# Reading a nanobody interface on a DUF47 family protein

The starting design is a nanobody (VHH) that lies across a helical face of a bacterial DUF47 family protein, touching it with CDR2, CDR3 and part of the framework. All structures and outcomes here are computed predictions, untested by experiment.

Target: MSDKPRPGKDKDLRFIKSAIEDADEVYRLFASELINEQSPGVIELISEGMLLIIEQYDELNQMLDDVALTPTRVLDHNRCLRDLLKLMIKERLSPLGRVAAASIIQVLGNQLRSLMVTKEIRGTEELCVT

Starting nanobody: EVQLVESGGGLVQPGGSLRLSCAASGSISDINVMAWYRQAPGKGRELVAGIINGKYPLYADSVKGRFTISRDNAKNTLYLQMNSLRPEDTAVYYCAFRDLEGSLRGSRRYWGQGTLVTVSS

Numbering is sequential along each chain and follows no antibody scheme. In CDR2, Ile52, Tyr56 and Leu58 cover a patch around target Ile43, Ser47, Met50 and Leu51. In CDR3, Leu100 and Leu104 rest against target Tyr27, while Arg98, Arg105 and Arg109 pair with acidic side chains on the target.

## CDR3, CDR2 and the target's acidic residues

The first variant combines Leu100→Met with Arg109→Asn, and it ranks worse than the start. Met100 stays on target Tyr27, adding a backbone hydrogen bond there and a contact with target Ile54. Asn109, however, gives up the arginine's salt bridges to target Glu55 and Asp58. Losing that charge plausibly outweighs the extra packing, and the starting design stays.

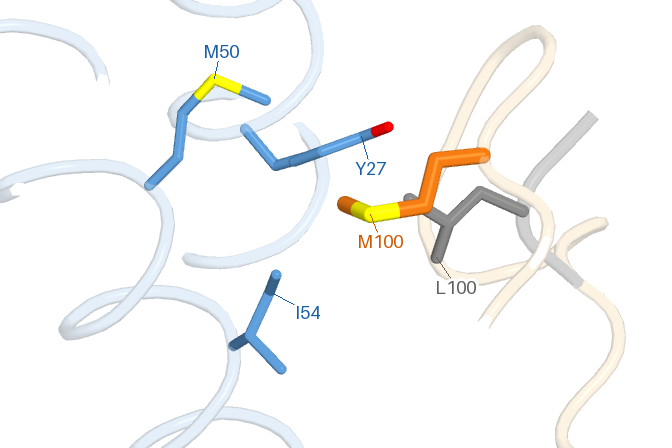
Leu100→Met beside target Tyr27, Met50 and Ile54, with the old side chain in gray, the new one in orange and target residues in blue. In every panel, a dashed line is a polar contact in that particular model; the discussion ignores those that don't recur across predictions.

With Ile52→Leu, Leu58→Arg and Glu101→Asp, the modelled interaction gets stronger. Binder Leu52 keeps target Ser47 and Met50 and also reaches target Leu51. Arg58 retains the leucine's contact with target Leu51, extends to target Leu52 and forms a salt bridge with target Glu55, which Arg109 releases. Arginine probably suits this spot because its hydrocarbon stem can lie on leucines while its tip meets an acid. Position 101 has no stable contact before or after. All three mutations carry forward.

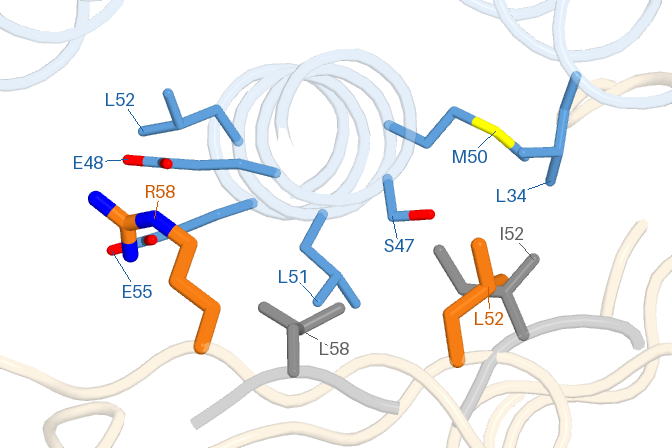
Leu58→Arg and Ile52→Leu, with target Ser47, Met50, Leu51, Leu52 and Glu55.

Next come Arg58→His, Leu104→Asp and Arg105→Glu, which rank far worse than the best design so far. The nanobody cannot be placed reliably on the target, so there are no new contacts to interpret. One likely problem is that both new acids enter a loop that sat against target Asp24, and one replaces a leucine nestled among target Tyr27, Ile54 and Tyr57. The variant is dropped.

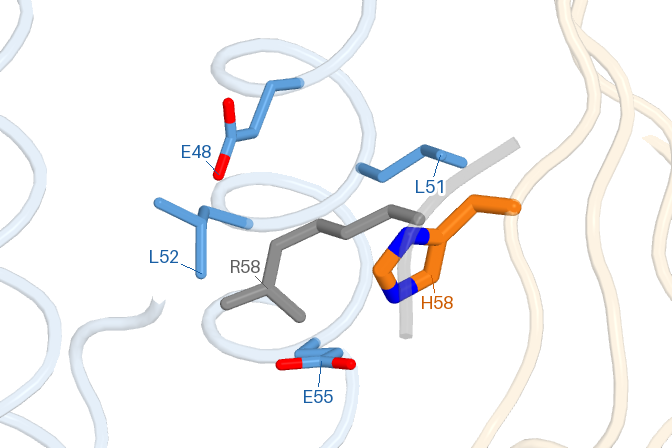
Arg58→His, shown with target Glu48, Leu51, Leu52 and Glu55.

## Around target Met50 and Tyr27

Together, Ile31→Phe, Pro57→Thr and Arg109→Lys are expected to enhance affinity. Ile31 had no lasting contact, whereas the larger Phe31 reaches from CDR1 to target Met50. Aromatic rings often pack well against methionine, making this an attractive explanation, though it is not isolated. Thr57 only grazes target Leu51, as proline did, and Lys109 preserves the salt bridge to target Asp58. Binder Asp101 also gains a backbone hydrogen bond to target Tyr27. This becomes the best design so far.

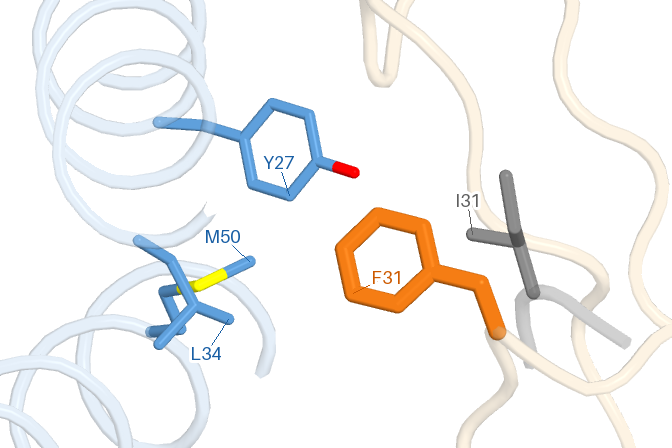
Ile31→Phe near target Tyr27, Leu34 and Met50.

After Phe31→Arg, Gly50→Val and Leu100→Val, predicted affinity decreases. Arg31 leaves target Met50 and merely brushes target Ile35. Val50 gains packing against target Leu51, and Val100 still meets target Tyr27 and Ile54, but binder Tyr56 shifts off target Ile43. The missing ring or the rearranged CDR2 contacts could be responsible. None of these mutations is kept.

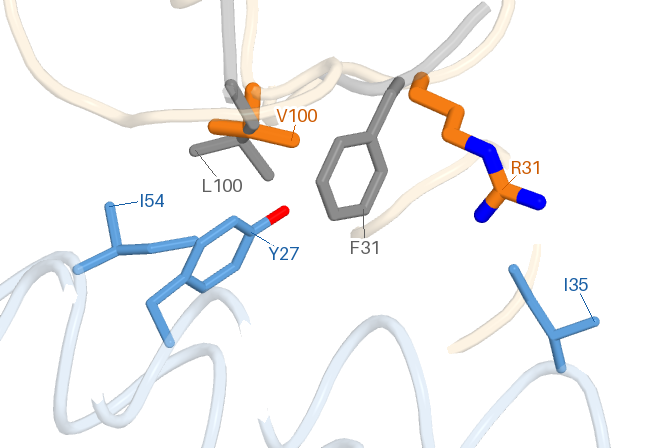
Leu100→Val and Phe31→Arg with target Tyr27, Ile35 and Ile54, the old binder overlaid on the new pose.

A variant with Leu100→Lys, Gly102→Phe and Leu104→Met ranks far worse and is set aside. Met104 reproduces the leucine's contacts, and Phe102 hardly engages target Tyr27 and Arg28 despite its size. Lys100 loses the packing on target Tyr27 and Ile54, suggesting that a charged side chain fits this nonpolar patch poorly. Binder Phe31 also comes off target Met50.

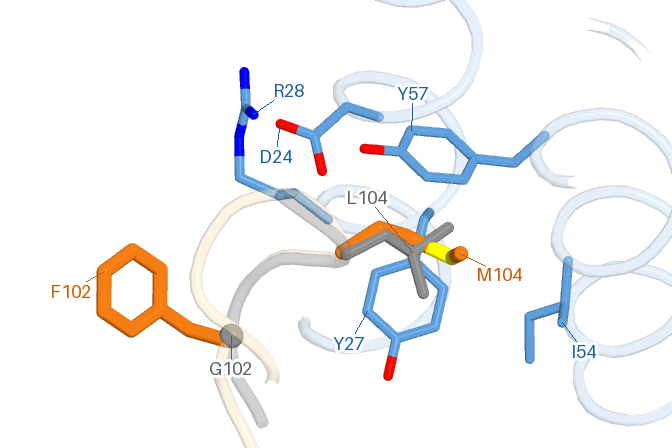
Leu104→Met and Gly102→Phe among target Asp24, Tyr27, Arg28, Ile54 and Tyr57.

Phe31→Leu, Leu100→Pro and Ser103→Ala make the modelled interaction much weaker. Leu31 no longer holds target Met50, and Pro100 keeps target Tyr27 but loses target Ile54. Ala103 still touches target Arg28 but lacks the hydroxyl that bonded to target Asp24. These losses across CDR1 and CDR3 may add up, and the best design so far is unchanged.

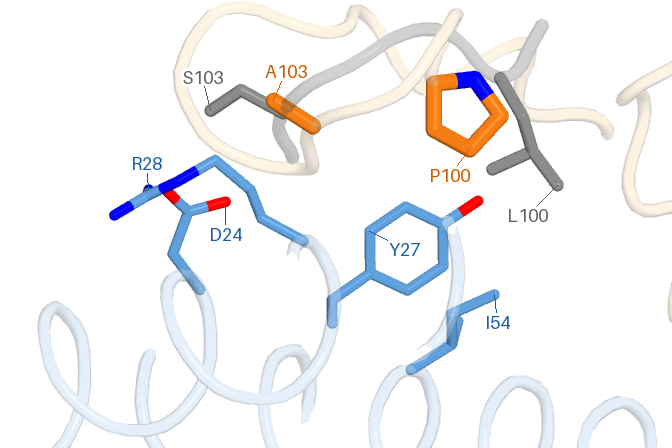
Ser103→Ala and Leu100→Pro with target Asp24, Tyr27, Arg28 and Ile54.

## CDR2 along the target helix from Ile43 to Glu55

Pairing Tyr56→Arg with Thr57→Lys is expected to reduce affinity sharply. Tyr56 lay across target Ile43, Glu44 and Ser47. Arg56 leaves that isoleucine but forms salt bridges to target Glu44 and Glu48, while Lys57 remains at the edge of target Leu51. The new contacts look favorable and do not readily explain the drop. Perhaps exposed salt bridges, which compete with water, cannot replace a packed ring. Neither mutation is retained.

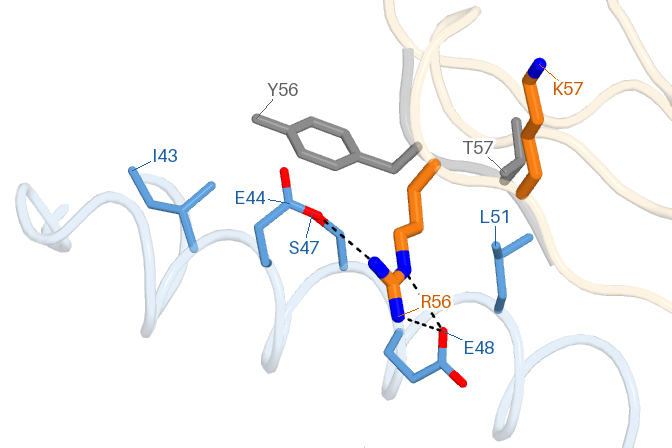
Tyr56→Arg and Thr57→Lys along target Ile43, Glu44, Ser47, Glu48 and Leu51.

With Tyr56→Asp, Leu100→Phe and Arg105→Ser, predicted affinity falls steeply. Phe100 keeps the leucine's partners, and Ser105 hydrogen bonds to target Asp24. Asp56 bonds to target Ser47 but no longer covers target Ile43 and Glu44. A short, negative side chain on this acidic stretch is a reasonable suspect, though the other mutations may contribute. This set is discarded too.

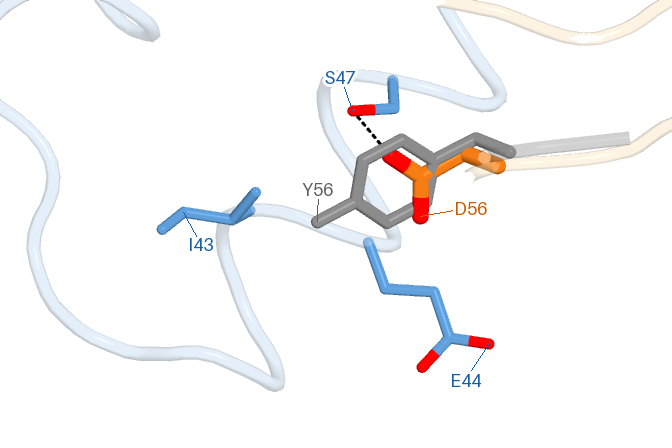
Tyr56→Asp beside target Ile43, Glu44 and Ser47.

The combination of Ile51→Leu and Arg58→His ranks far worse and is not adopted. Binder position 51 goes from marginal contact to nothing steady. His58 still lies on target Leu51 and Leu52, but histidine is shorter and mostly neutral, and the salt bridge to target Glu55 disappears. Binder Phe31, Val33 and Leu100 also lose packing, so the cost may extend beyond the charge pair.

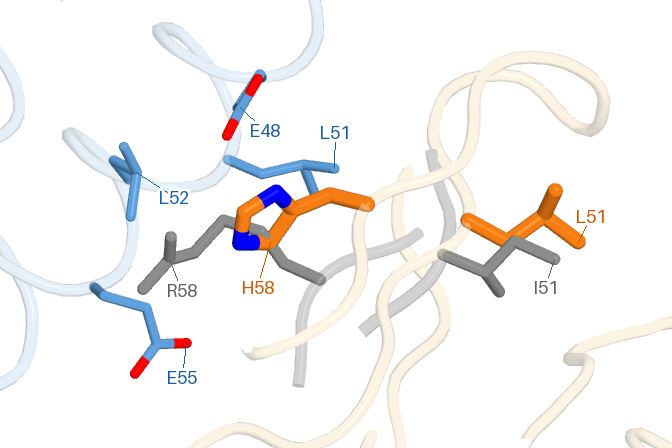
Arg58→His and Ile51→Leu with target Glu48, Leu51, Leu52 and Glu55.

When Leu52→Arg comes with Leu104→Val, the modelled interaction gets much weaker. Arg52 hydrogen bonds to target Ser47 and still meets target Met50 and Leu51. The shorter Val104 keeps its backbone bond to target Asp24 but loses target Ile54, and binder Phe31 slips off target Met50. Poorer nonpolar packing is a plausible cause, and both leucines stay.

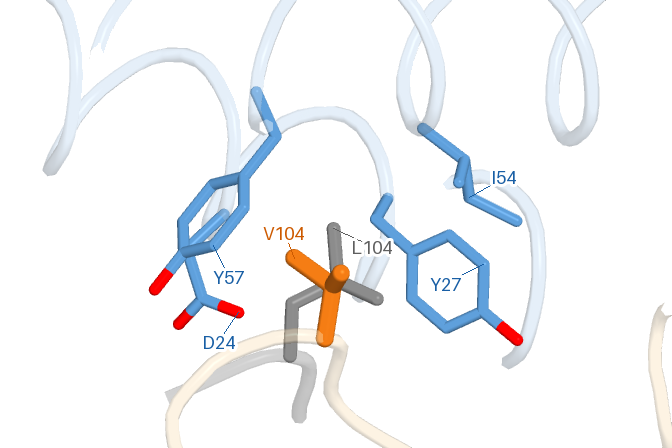
Leu104→Val among target Asp24, Tyr27, Ile54 and Tyr57.

Ile51→Trp, Tyr56→Leu and Arg58→Trp bring a large decrease in predicted affinity. Trp51 finds no stable partner, and Leu56 trades target Ile43 for target Glu48. Trp58 covers target Leu51 and Leu52 but cannot form the salt bridge to target Glu55. Hydrophobic bulk seems a poor substitute for the existing fit, and the variant goes no further.

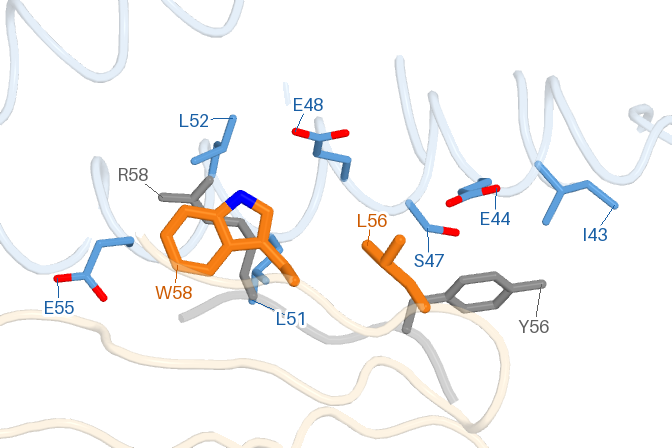
Tyr56→Leu and Arg58→Trp along target Ile43, Glu48, Leu51, Leu52 and Glu55.

## CDR3 between target Asp24 and Asp58

The variant carrying Leu100→Met and Arg105→Lys ranks worse, so it is left behind. Met100 maintains the packing on target Tyr27 and Ile54 and gains a backbone hydrogen bond to that tyrosine, while binder Asp101 loses its own. Lys105 forms a salt bridge to target Glu21 and a backbone bond to target Asp24, where arginine made only glancing contact. These contacts do not account for the decline.

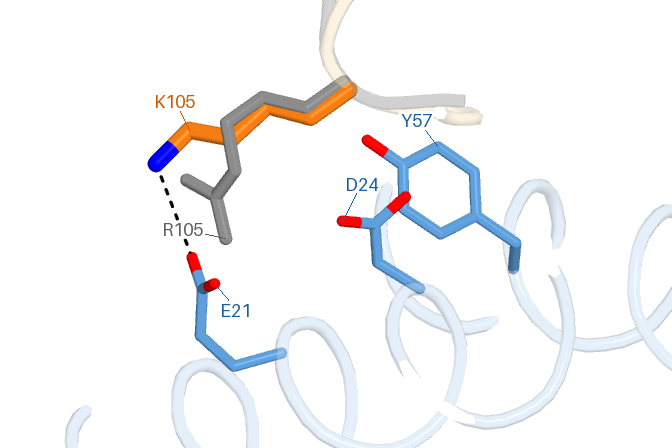
Arg105→Lys near target Glu21, Asp24 and Tyr57.

Arg58→Leu, Ser103→Thr and Leu104→Ile are expected to reduce affinity greatly. The conservative CDR3 mutations preserve their contacts, with Ile104 adding target Ile53. Leu58 gives up target Leu52 and the salt bridge to target Glu55, and binder Phe31 again loses target Met50. This fits a preference for arginine at position 58, although that residue is never changed alone. Nothing carries forward.

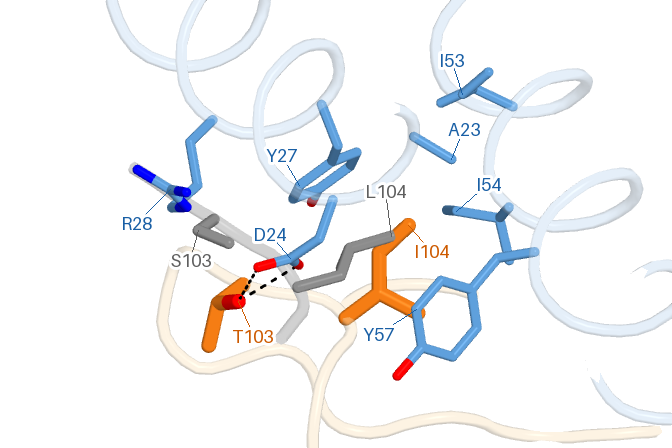
Leu104→Ile and Ser103→Thr with target Asp24, Tyr27, Arg28, Ile53, Ile54 and Tyr57.

With Lys55→Glu and Arg98→Ile, predicted affinity increases. Binder position 55 has no steady contact in either form. Ile98 gives up a salt bridge to target Asp58 and only skims target Ile54, which binder Leu100 also stops packing against. Lys109 still pairs with target Asp58. In the framework, Arg45 gains a backbone hydrogen bond to target Gln62, and Glu46 a salt bridge to target Arg73. The benefit may therefore be indirect, through a change in how the nanobody sits. Both mutations are kept.

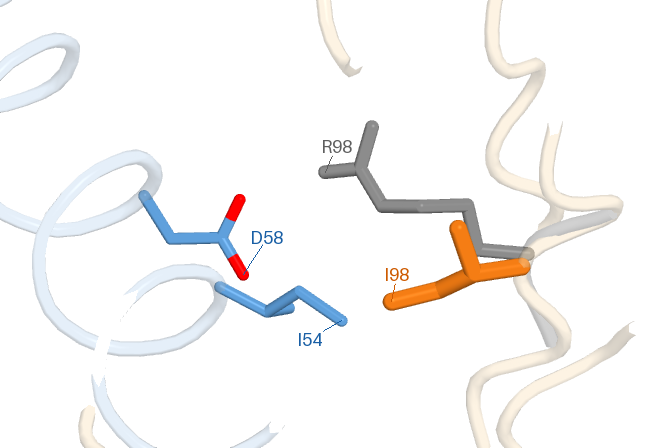
Arg98→Ile beside target Ile54 and Asp58.

## The whole interface

The best design overall carries Ile31→Phe, Ile52→Leu, Lys55→Glu, Pro57→Thr, Leu58→Arg, Arg98→Ile, Glu101→Asp and Arg109→Lys. It ranks far better than the start, and its interface is predicted with confidence.

Final nanobody: EVQLVESGGGLVQPGGSLRLSCAASGSISDFNVMAWYRQAPGKGRELVAGILNGEYTRYADSVKGRFTISRDNAKNTLYLQMNSLRPEDTAVYYCAFIDLDGSLRGSRKYWGQGTLVTVSS

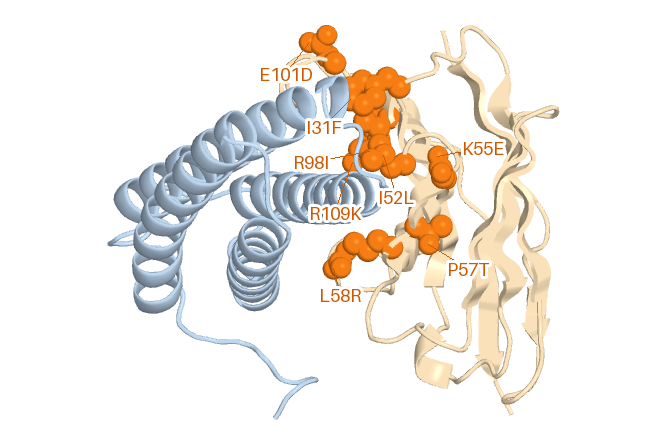
The final complex, with the target in pale blue, the binder in pale orange and side chains that differ from the start as orange spheres.

The predictions favor a binder that covers the target's nonpolar strip and places positive charges at specific acids beside it. Because every variant changes several residues, preferences at single positions remain inferences. The favored packing comes from an aromatic Phe31 and an aliphatic Leu52 on target Met50, the Tyr56 ring over target Ile43, and Leu100 and Leu104 around target Tyr27, with Leu104 also reaching target Ile54 and Tyr57. For charge, the predictions favor a long, basic Arg58 that crosses target Leu51 and Leu52 to reach target Glu55, and a basic residue at position 109 facing target Asp58.

They disfavor variants that replace the rings at binder positions 31 and 56, remove the charge at 58, put charges at 100 or 104, or otherwise swap out those leucines. A new salt bridge is not enough to justify a mutation: the modelled interaction can weaken when one appears and strengthen when one is traded away.